# A nanobody against S-adenosylmethionine decarboxylase proenzyme

The starting design is a 118-residue nanobody (VHH) that lies along a helix of S-adenosylmethionine decarboxylase proenzyme from Chloroflexota. The structures and binding effects described here may be plausible, but all are computed and none is measured.

Target sequence: MKVLGKHLLIEANKCNAKLIDDMDFIKSVMITAAKISGASIIGEKFHKFSPFGVTGILSIAESHITIHTWPEYYYAAIDIFTCSALFEPNKAANFLIKSLESKNFDIQEIERGTRNDIIIEPNTNNIHHEQKI

Starting design: EVQLQASGGGLVQPGGSLRLSCAASGITSRNTDMSWYRQAPGKQREVVATILYNEPIYYQDSVEGRFTISRDMAKNTVYLQMNSLKPEDTAVYFCNATSLKGPIKEYWGQGTQVTVSS

Structure prediction before any mutation:
């Protein structure tokens, strides 16, 4: 059984509102997270919203990292998708959580693209874990 | 023209200390993250320490508590103080500057060899 990718969904709560509203800071920590995880950066797009918030997409050779922040709720939504064994997504996640000064966070890991001779649907919903007939 | 000049490598015994320097020219310290990387023989290049443009610092777990990154904004220079050196710290060390102004650009210095051996 083989999976094509791993997806980390991160709820970063109780973040520092000033940091997560700062587009240059968000750009800096996203790039650093990719670097410390062994990723090759292909491209990036970051945008600052008025009155609050930053969205960012970092394209890496192994897939992508994205962020969207709500400073008014002290919250950032982060996703890390990787298809490479050489990329260490937990290093990126831990660095971002620490850099945003999140005091309450949750990480959900999802397998993407499960492949074998017998097709098995990936478990994509940690909220609904009843798999009964 | 952006140039990064790294220096301070050498041969040292286990438990010894070295201080690496990286002088940058053609780039301002504002909006620039500075990093030290290392590459041991047969290994991939890895981040050792980073100091962000607004001064937060990251250390790789294996060096935290032993290495200190610092930055002199006036001299446009980044340093890596390496204490309690171990044989596994043997590598070529590279400095990297990442400009955040506009499209992201990375600049690399030439490596400096650090060898930790009896």
């Amino acid at each position: 059984m083989k999976v094509l990718g791993k997806h980390l969904l991160i709820e970063a709560n109780k973040c520092n509102a000033k940091l997560i509203d700062d587009m240059d800071f968000i750009k800096s920590v996203m790039i650093t997270a990719a670097k410390i995880s062994g990723a090759s950066i292909i491209g990036e797009k970051f945008h600052k919203f008025s009155p609050f918030g930053v969205t960012g997409i970092l394209s890496i050779a192994e897939s992508h990292i994205t962020i969207h922040t709500w400073p008014e709720y002290y919250y950032a939504a982060i996703d890390i998708f990787t298809c490479s064994a050489l990329f260490e997504p937990n290093k990126a996640a831990n660095f971002l959580i620490k850099s945003l000064e999140s005091k309450n966070f949750d990480i959900q890991e999802i397998e993407r693209g499960t492949r074998n001779d017998i097709i098995i649907e990936p478990n994509t919903n940690n909220i609904h874990h009843e798999q009964k007939i | 023209e952006v140039q990064l000049q790294a220096s301070g490598g050498g041969l040292v015994q286990p438990g010894g200390s070295l201080r690496l320097s990286c002088a940058a020219s053609g780039i301002t310290s504002r909006n620039t993250d500075m990093s030290w990387y290392r590459q041991a023989p047969g290994k991939q290049r890895e981040v050792v320490a980073t100091i962000l443009y607004n001064e937060p610092i990251y250390y790789q777990d294996s060096v935290e508590g032993r290495f200190t990154i610092s930055r002199d904004m006036a001299k446009n220079t980044v340093y890596l103080q390496m204490n309690s050196l171990k044989p596994e710290d043997t590598a070529v060390y590279f400095c990297n500057a990442t400009s955040l102004k506009g499209p992201i650009k990375e600049y690399w210095g030439q490596g400096t060899q650090v060898t930790v051996s009896s």

Numbering is sequential along each chain, with no antibody scheme. In CDR2, Y53 packs against target D24, F25 and S28, N54 touches F25, and Y58 bridges target I36 and F95, the latter on a second helix. D33 in CDR1 hydrogen-bonds to target S28, while framework V47 rests on target K35 and I36.

In CDR3, L100 and G102 form backbone hydrogen bonds to target K27, and I104 covers target K27, I31 and E44. The binder's N96, T98 and E106 make polar contacts with target K35.

Each design is made from, and compared with, the best one so far, called the reference.

## 1. Y53M/Y58D

Y53M/Y58D is predicted to bind far more weakly than the starting design, which remains the reference. M53 still touches target D24 and S28 but loses the tyrosine's packing on F25 and its hydrogen bond to that residue's backbone. D58 keeps target F95 but leaves I36. New contacts from binder N31 and L52 do not compensate. A carboxylate probably suits this hydrophobic patch poorly, though either mutation could be responsible.

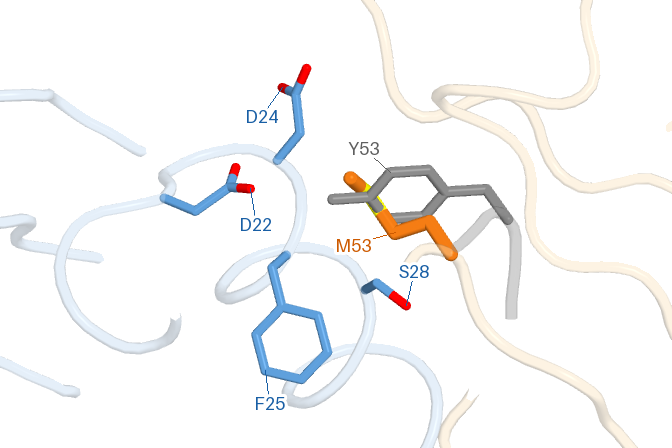
Y53M beside target D22, D24, F25 and S28, with the old side chain in gray, the new one in orange and target residues in blue. Dashes in these pictures mark polar contacts in a single prediction; the text counts only contacts that most of the models share.

## 2. Y58G/N96D/P103I

With Y58G/N96D/P103I, computed binding goes down sharply, and the set is dropped. The nanobody has no reliable placement, so only the old contacts offer clues. Glycine removes the ring that covered target I36 and F95, a plausible cost. N96D puts a charge on a hydrogen-bond partner of target K35, and P103I alters a residue that only grazed target E44.

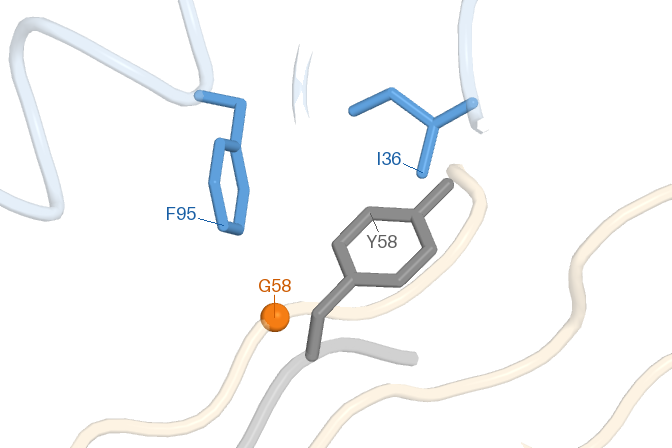
Y58G with target I36 and F95.

## 3. P103R

P103R comes out about level in the prediction and is not kept. Arginine could in principle pair with target E44, but like the proline it only brushes that residue.

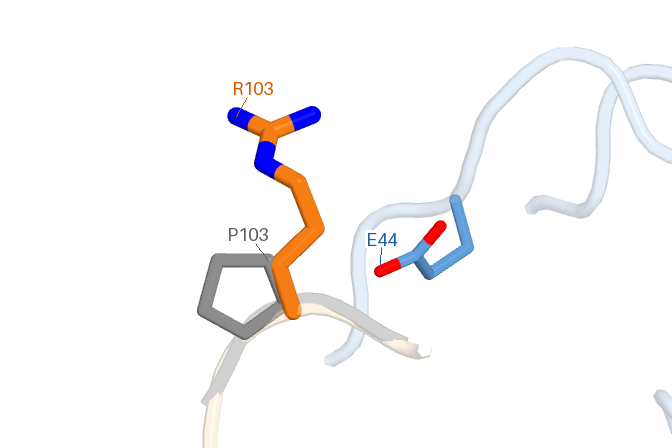
P103R with target E44.

## 4. D33R/G102T

D33R/G102T is far inferior by the score and is discarded. No dependable binding arrangement emerges. D33 had hydrogen-bonded to target S28, and a long, positive arginine may not fit there. Threonine may restrict the turn that lets G102 bond to target K27 through its backbone. The two effects cannot be separated.

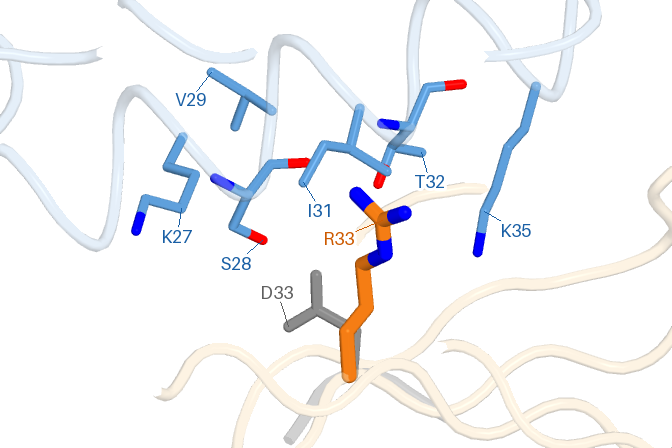
D33R, laid onto the earlier design's pose, with target K27, S28, V29, I31, T32 and K35.

## 5. L100G

The predicted effect of L100G is negative, so leucine stays. Glycine preserves the backbone hydrogen bond to target K27 but gives up the packing on K27 and S28. Binder Y53 also loses its contacts with target D24 and F25. This suggests that a hydrophobic side chain at 100 both covers the helix and helps seat CDR2.

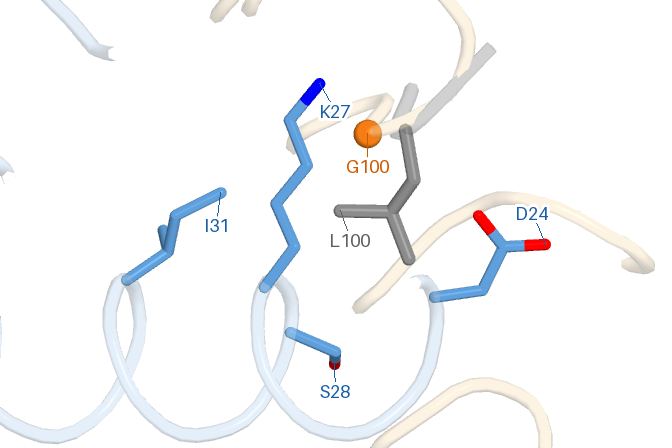
L100G with target D24, K27, S28 and I31.

## 6. T98W

T98W comes out behind in the prediction and is set aside. Tryptophan trades the threonine's hydrogen bond to target K35 for packing on target I31, K35 and I41. Binder S35 picks up a hydrogen bond to K35, but E106 loses its salt bridge to that lysine, and N54 and L100 lose packing on target F25 and K27, respectively. The large ring seems to gain its contacts by disturbing others.

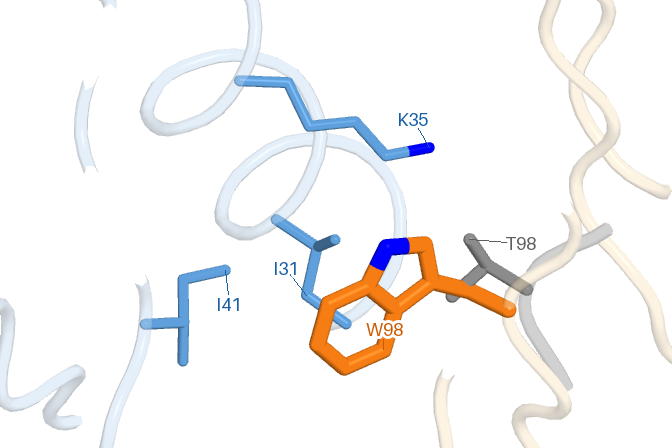
T98W with target I31, K35 and I41.

## 7. P103F

With P103F, computed binding goes down, and the reference keeps its proline. Both side chains make only glancing contact with target E44, so the contacts do not explain the decline.

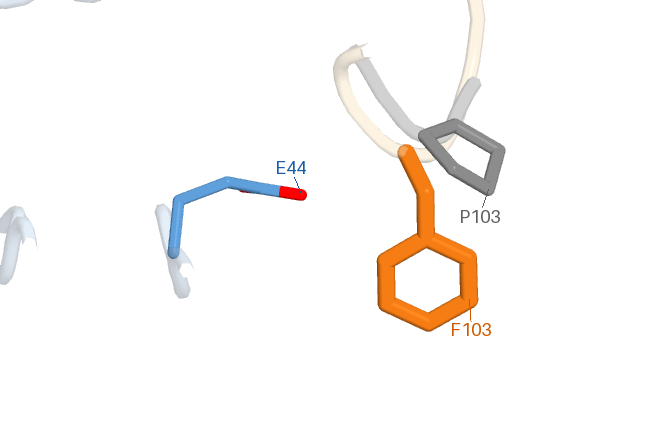
P103F with target E44.

## 8. T98V/L100I

T98V/L100I is predicted to bind more tightly and becomes the reference. Valine, similar in shape to threonine but nonpolar, gives up the hydrogen bond to target K35 and packs on target I31. I100 keeps the backbone bond to target K27 and packs on D24 and S28. Neighboring binder K101 now lies against target D24 and forms a salt bridge with it. Compact branched side chains appear to fit this helix face, although neither mutation is tested alone.

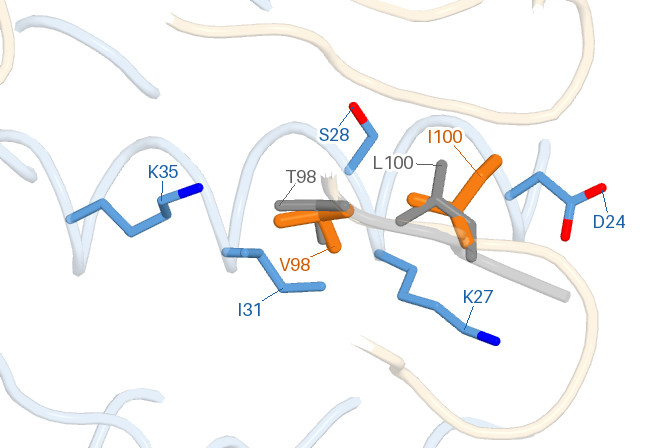
L100I and T98V with target D24, K27, S28, I31 and K35.

## 9. N31M/N54S/I104V

N31M/N54S/I104V comes out ahead in the prediction, and all three mutations are carried forward. M31 packs on target D24, where the asparagine had no stable contact. The smaller S54 still touches target F25, and V104 still covers target K27, I31 and E44.

Elsewhere, binder L52 gains packing on target T32, I100 gains it on K27, and binder S35 hydrogen-bonds to target K35. K101 stops packing on target D24. The nanobody may be settling more snugly, but the credit belongs to the set.

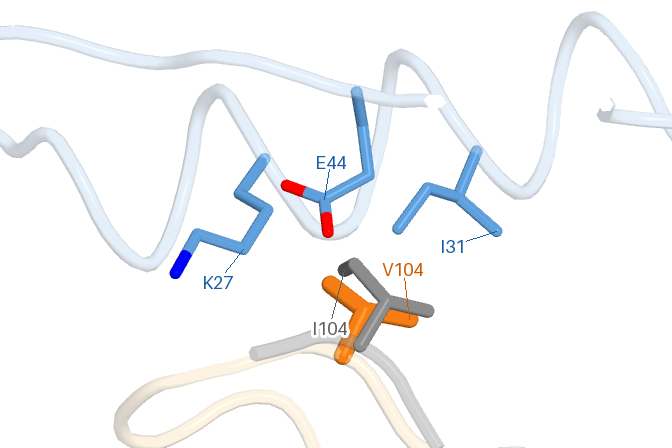
I104V with target K27, I31 and E44.

## 10. L52Q

L52Q is inferior by the score, so L52 is retained. Leucine packs on target V29 and T32. Glutamine instead lies against target F25 and S28, hydrogen-bonding to S28 and the D24 backbone, while binder Y53 and S54 lose their packing on F25. The new polar bonds apparently do not repay the lost nonpolar contact.

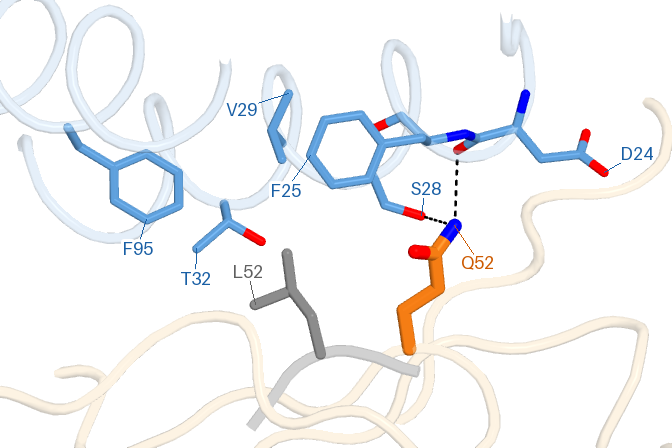
L52Q with target D24, F25, S28, V29, T32 and F95.

## 11. L52Q/V98S

For L52Q/V98S the predicted effect is negative, and the reference stands. Q52 rearranges the CDR2 contacts as it does alone. S98 exchanges packing on target I31 for a hydrogen bond to target K35, and binder E106 regains its salt bridge to that lysine as binder S35 lets go. These polar contacts do not rescue Q52, and the serine's own effect is unclear.

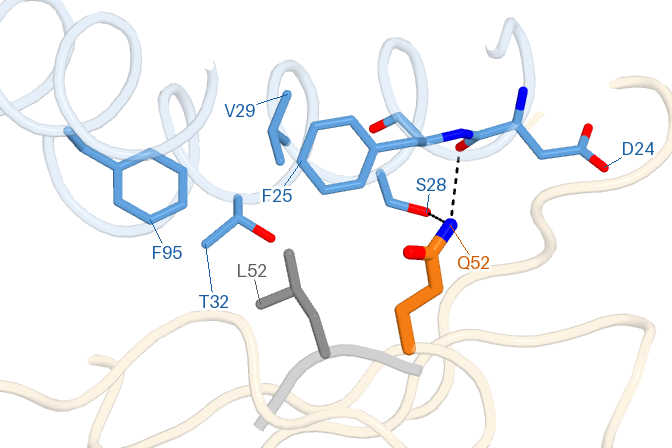
L52Q, from the L52Q/V98S design, with target D24, F25, S28, V29, T32 and F95.

## 12. P56I

With P56I, computed binding goes up, making this the new reference. The proline had no lasting contact with the target, whereas isoleucine packs on target F25, F95 and S99. As the only mutation it earns the credit, probably by covering a largely hydrophobic patch spanning the two helices.

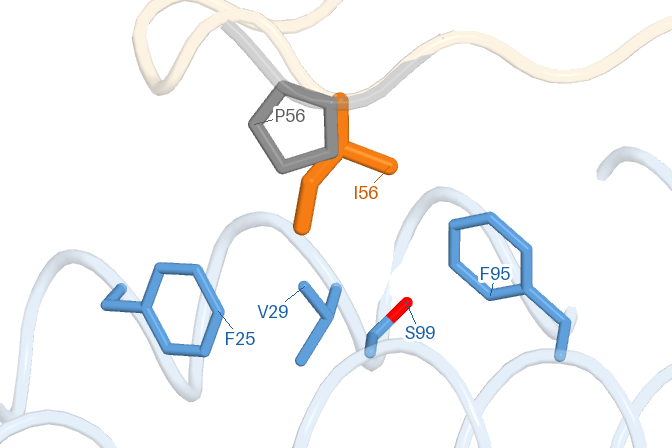
P56I with target F25, V29, F95 and S99.

## 13. Y58V/N96R

Y58V/N96R falls far behind in the prediction and is not adopted. V58 still touches target I36 and F95, though with a smaller side chain. R96 replaces a hydrogen bond to target K35 with a positive charge pressed against that lysine. Framework Y37 and V47 lose their packing on K35, while binder E106 gains a salt bridge to it. Repulsion is a likely contributor, but losing the tyrosine may matter too.

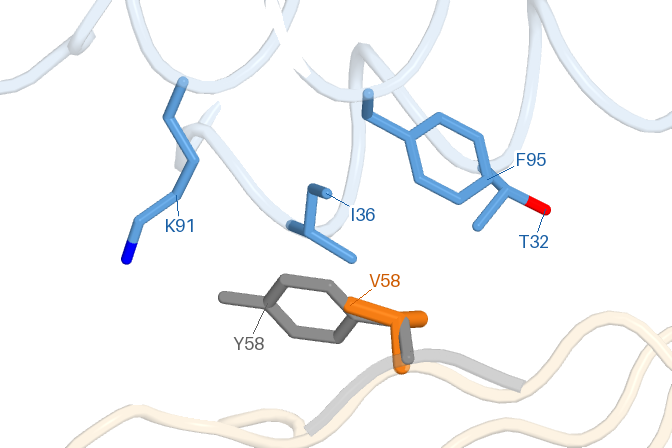
Y58V with target T32, I36, K91 and F95.

## 14. I56L

I56L is about even by the score, so isoleucine stays. Leucine keeps target F25 and S99 but no longer reaches F95. That contact seems dispensable at this position as long as an aliphatic side chain covers the rest of the patch.

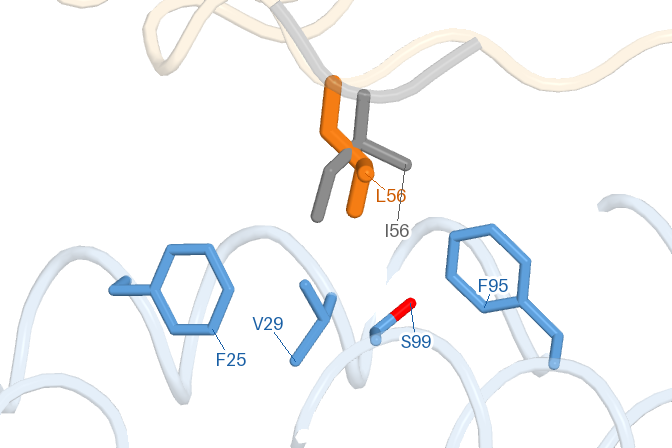
I56L with target F25, V29, F95 and S99.

## 15. L52Y/Y53K/I100N

L52Y/Y53K/I100N is predicted to bind much more weakly and is dropped. The model cannot place it with confidence. Tyrosine may crowd the spot where L52 met target V29 and T32, lysine removes the tyrosine that bonded to the target F25 backbone, and asparagine makes the packing residue at 100 polar. Any of these could contribute.

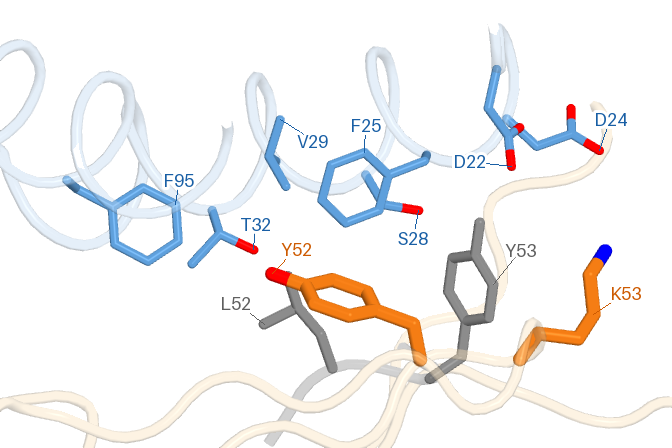
L52Y and Y53K with target D22, D24, F25, S28, V29, T32 and F95.

## The best design

Design 12 is the best overall, carrying N31M/N54S/P56I/T98V/L100I/I104V. It is predicted to bind far more tightly than the start, and its interface is modelled with confidence.

Final design: EVQLQASGGGLVQPGGSLRLSCAASGITSRMTDMSWYRQAPGKQREVVATILYSEIIYYQDSVEGRFTISRDMAKNTVYLQMNSLKPEDTAVYFCNAVSIKGPVKEYWGQGTQVTVSS

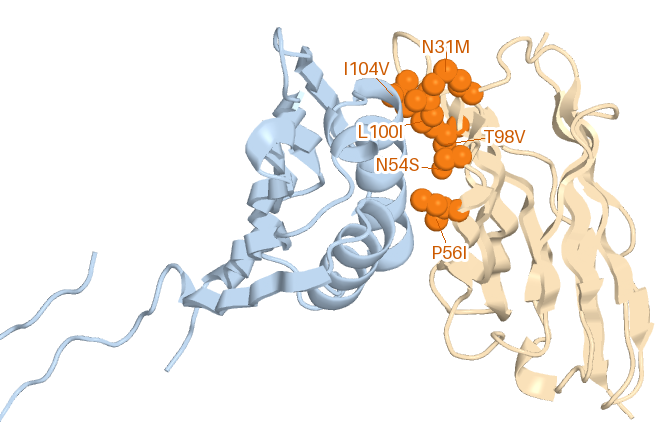
The final complex, with the target in pale blue, the binder in pale orange and side chains that differ from the start as orange spheres.

## What this target wants

The predictions favor medium-sized hydrophobic side chains along the target helix from D24 to I36 and onto its neighbor. The clearest single-mutation evidence is for isoleucine or leucine at binder 56 against target F25 and S99, leucine at 52 against V29 and T32, and a packing side chain at 100 against K27 and S28. M31, S54, V98, I100 and V104 are favored as parts of combinations.

The best design also keeps polar anchors: binder D33 to target S28, Y53 to the F25 backbone, N96 to K35, K101 to D24, and the backbones of 100 and 102 to K27. Y58 covers target I36 and F95. Every design replacing Y53 or Y58 is predicted to be far weaker, though always with other mutations present.

The predictions argue against glutamine at binder 52, tryptophan at 98, glycine at 100 and phenylalanine at 103, and less certainly against arginine at 96 beside target K35. Added hydrogen bonds or bulk bring no predicted gain here when they displace existing packing.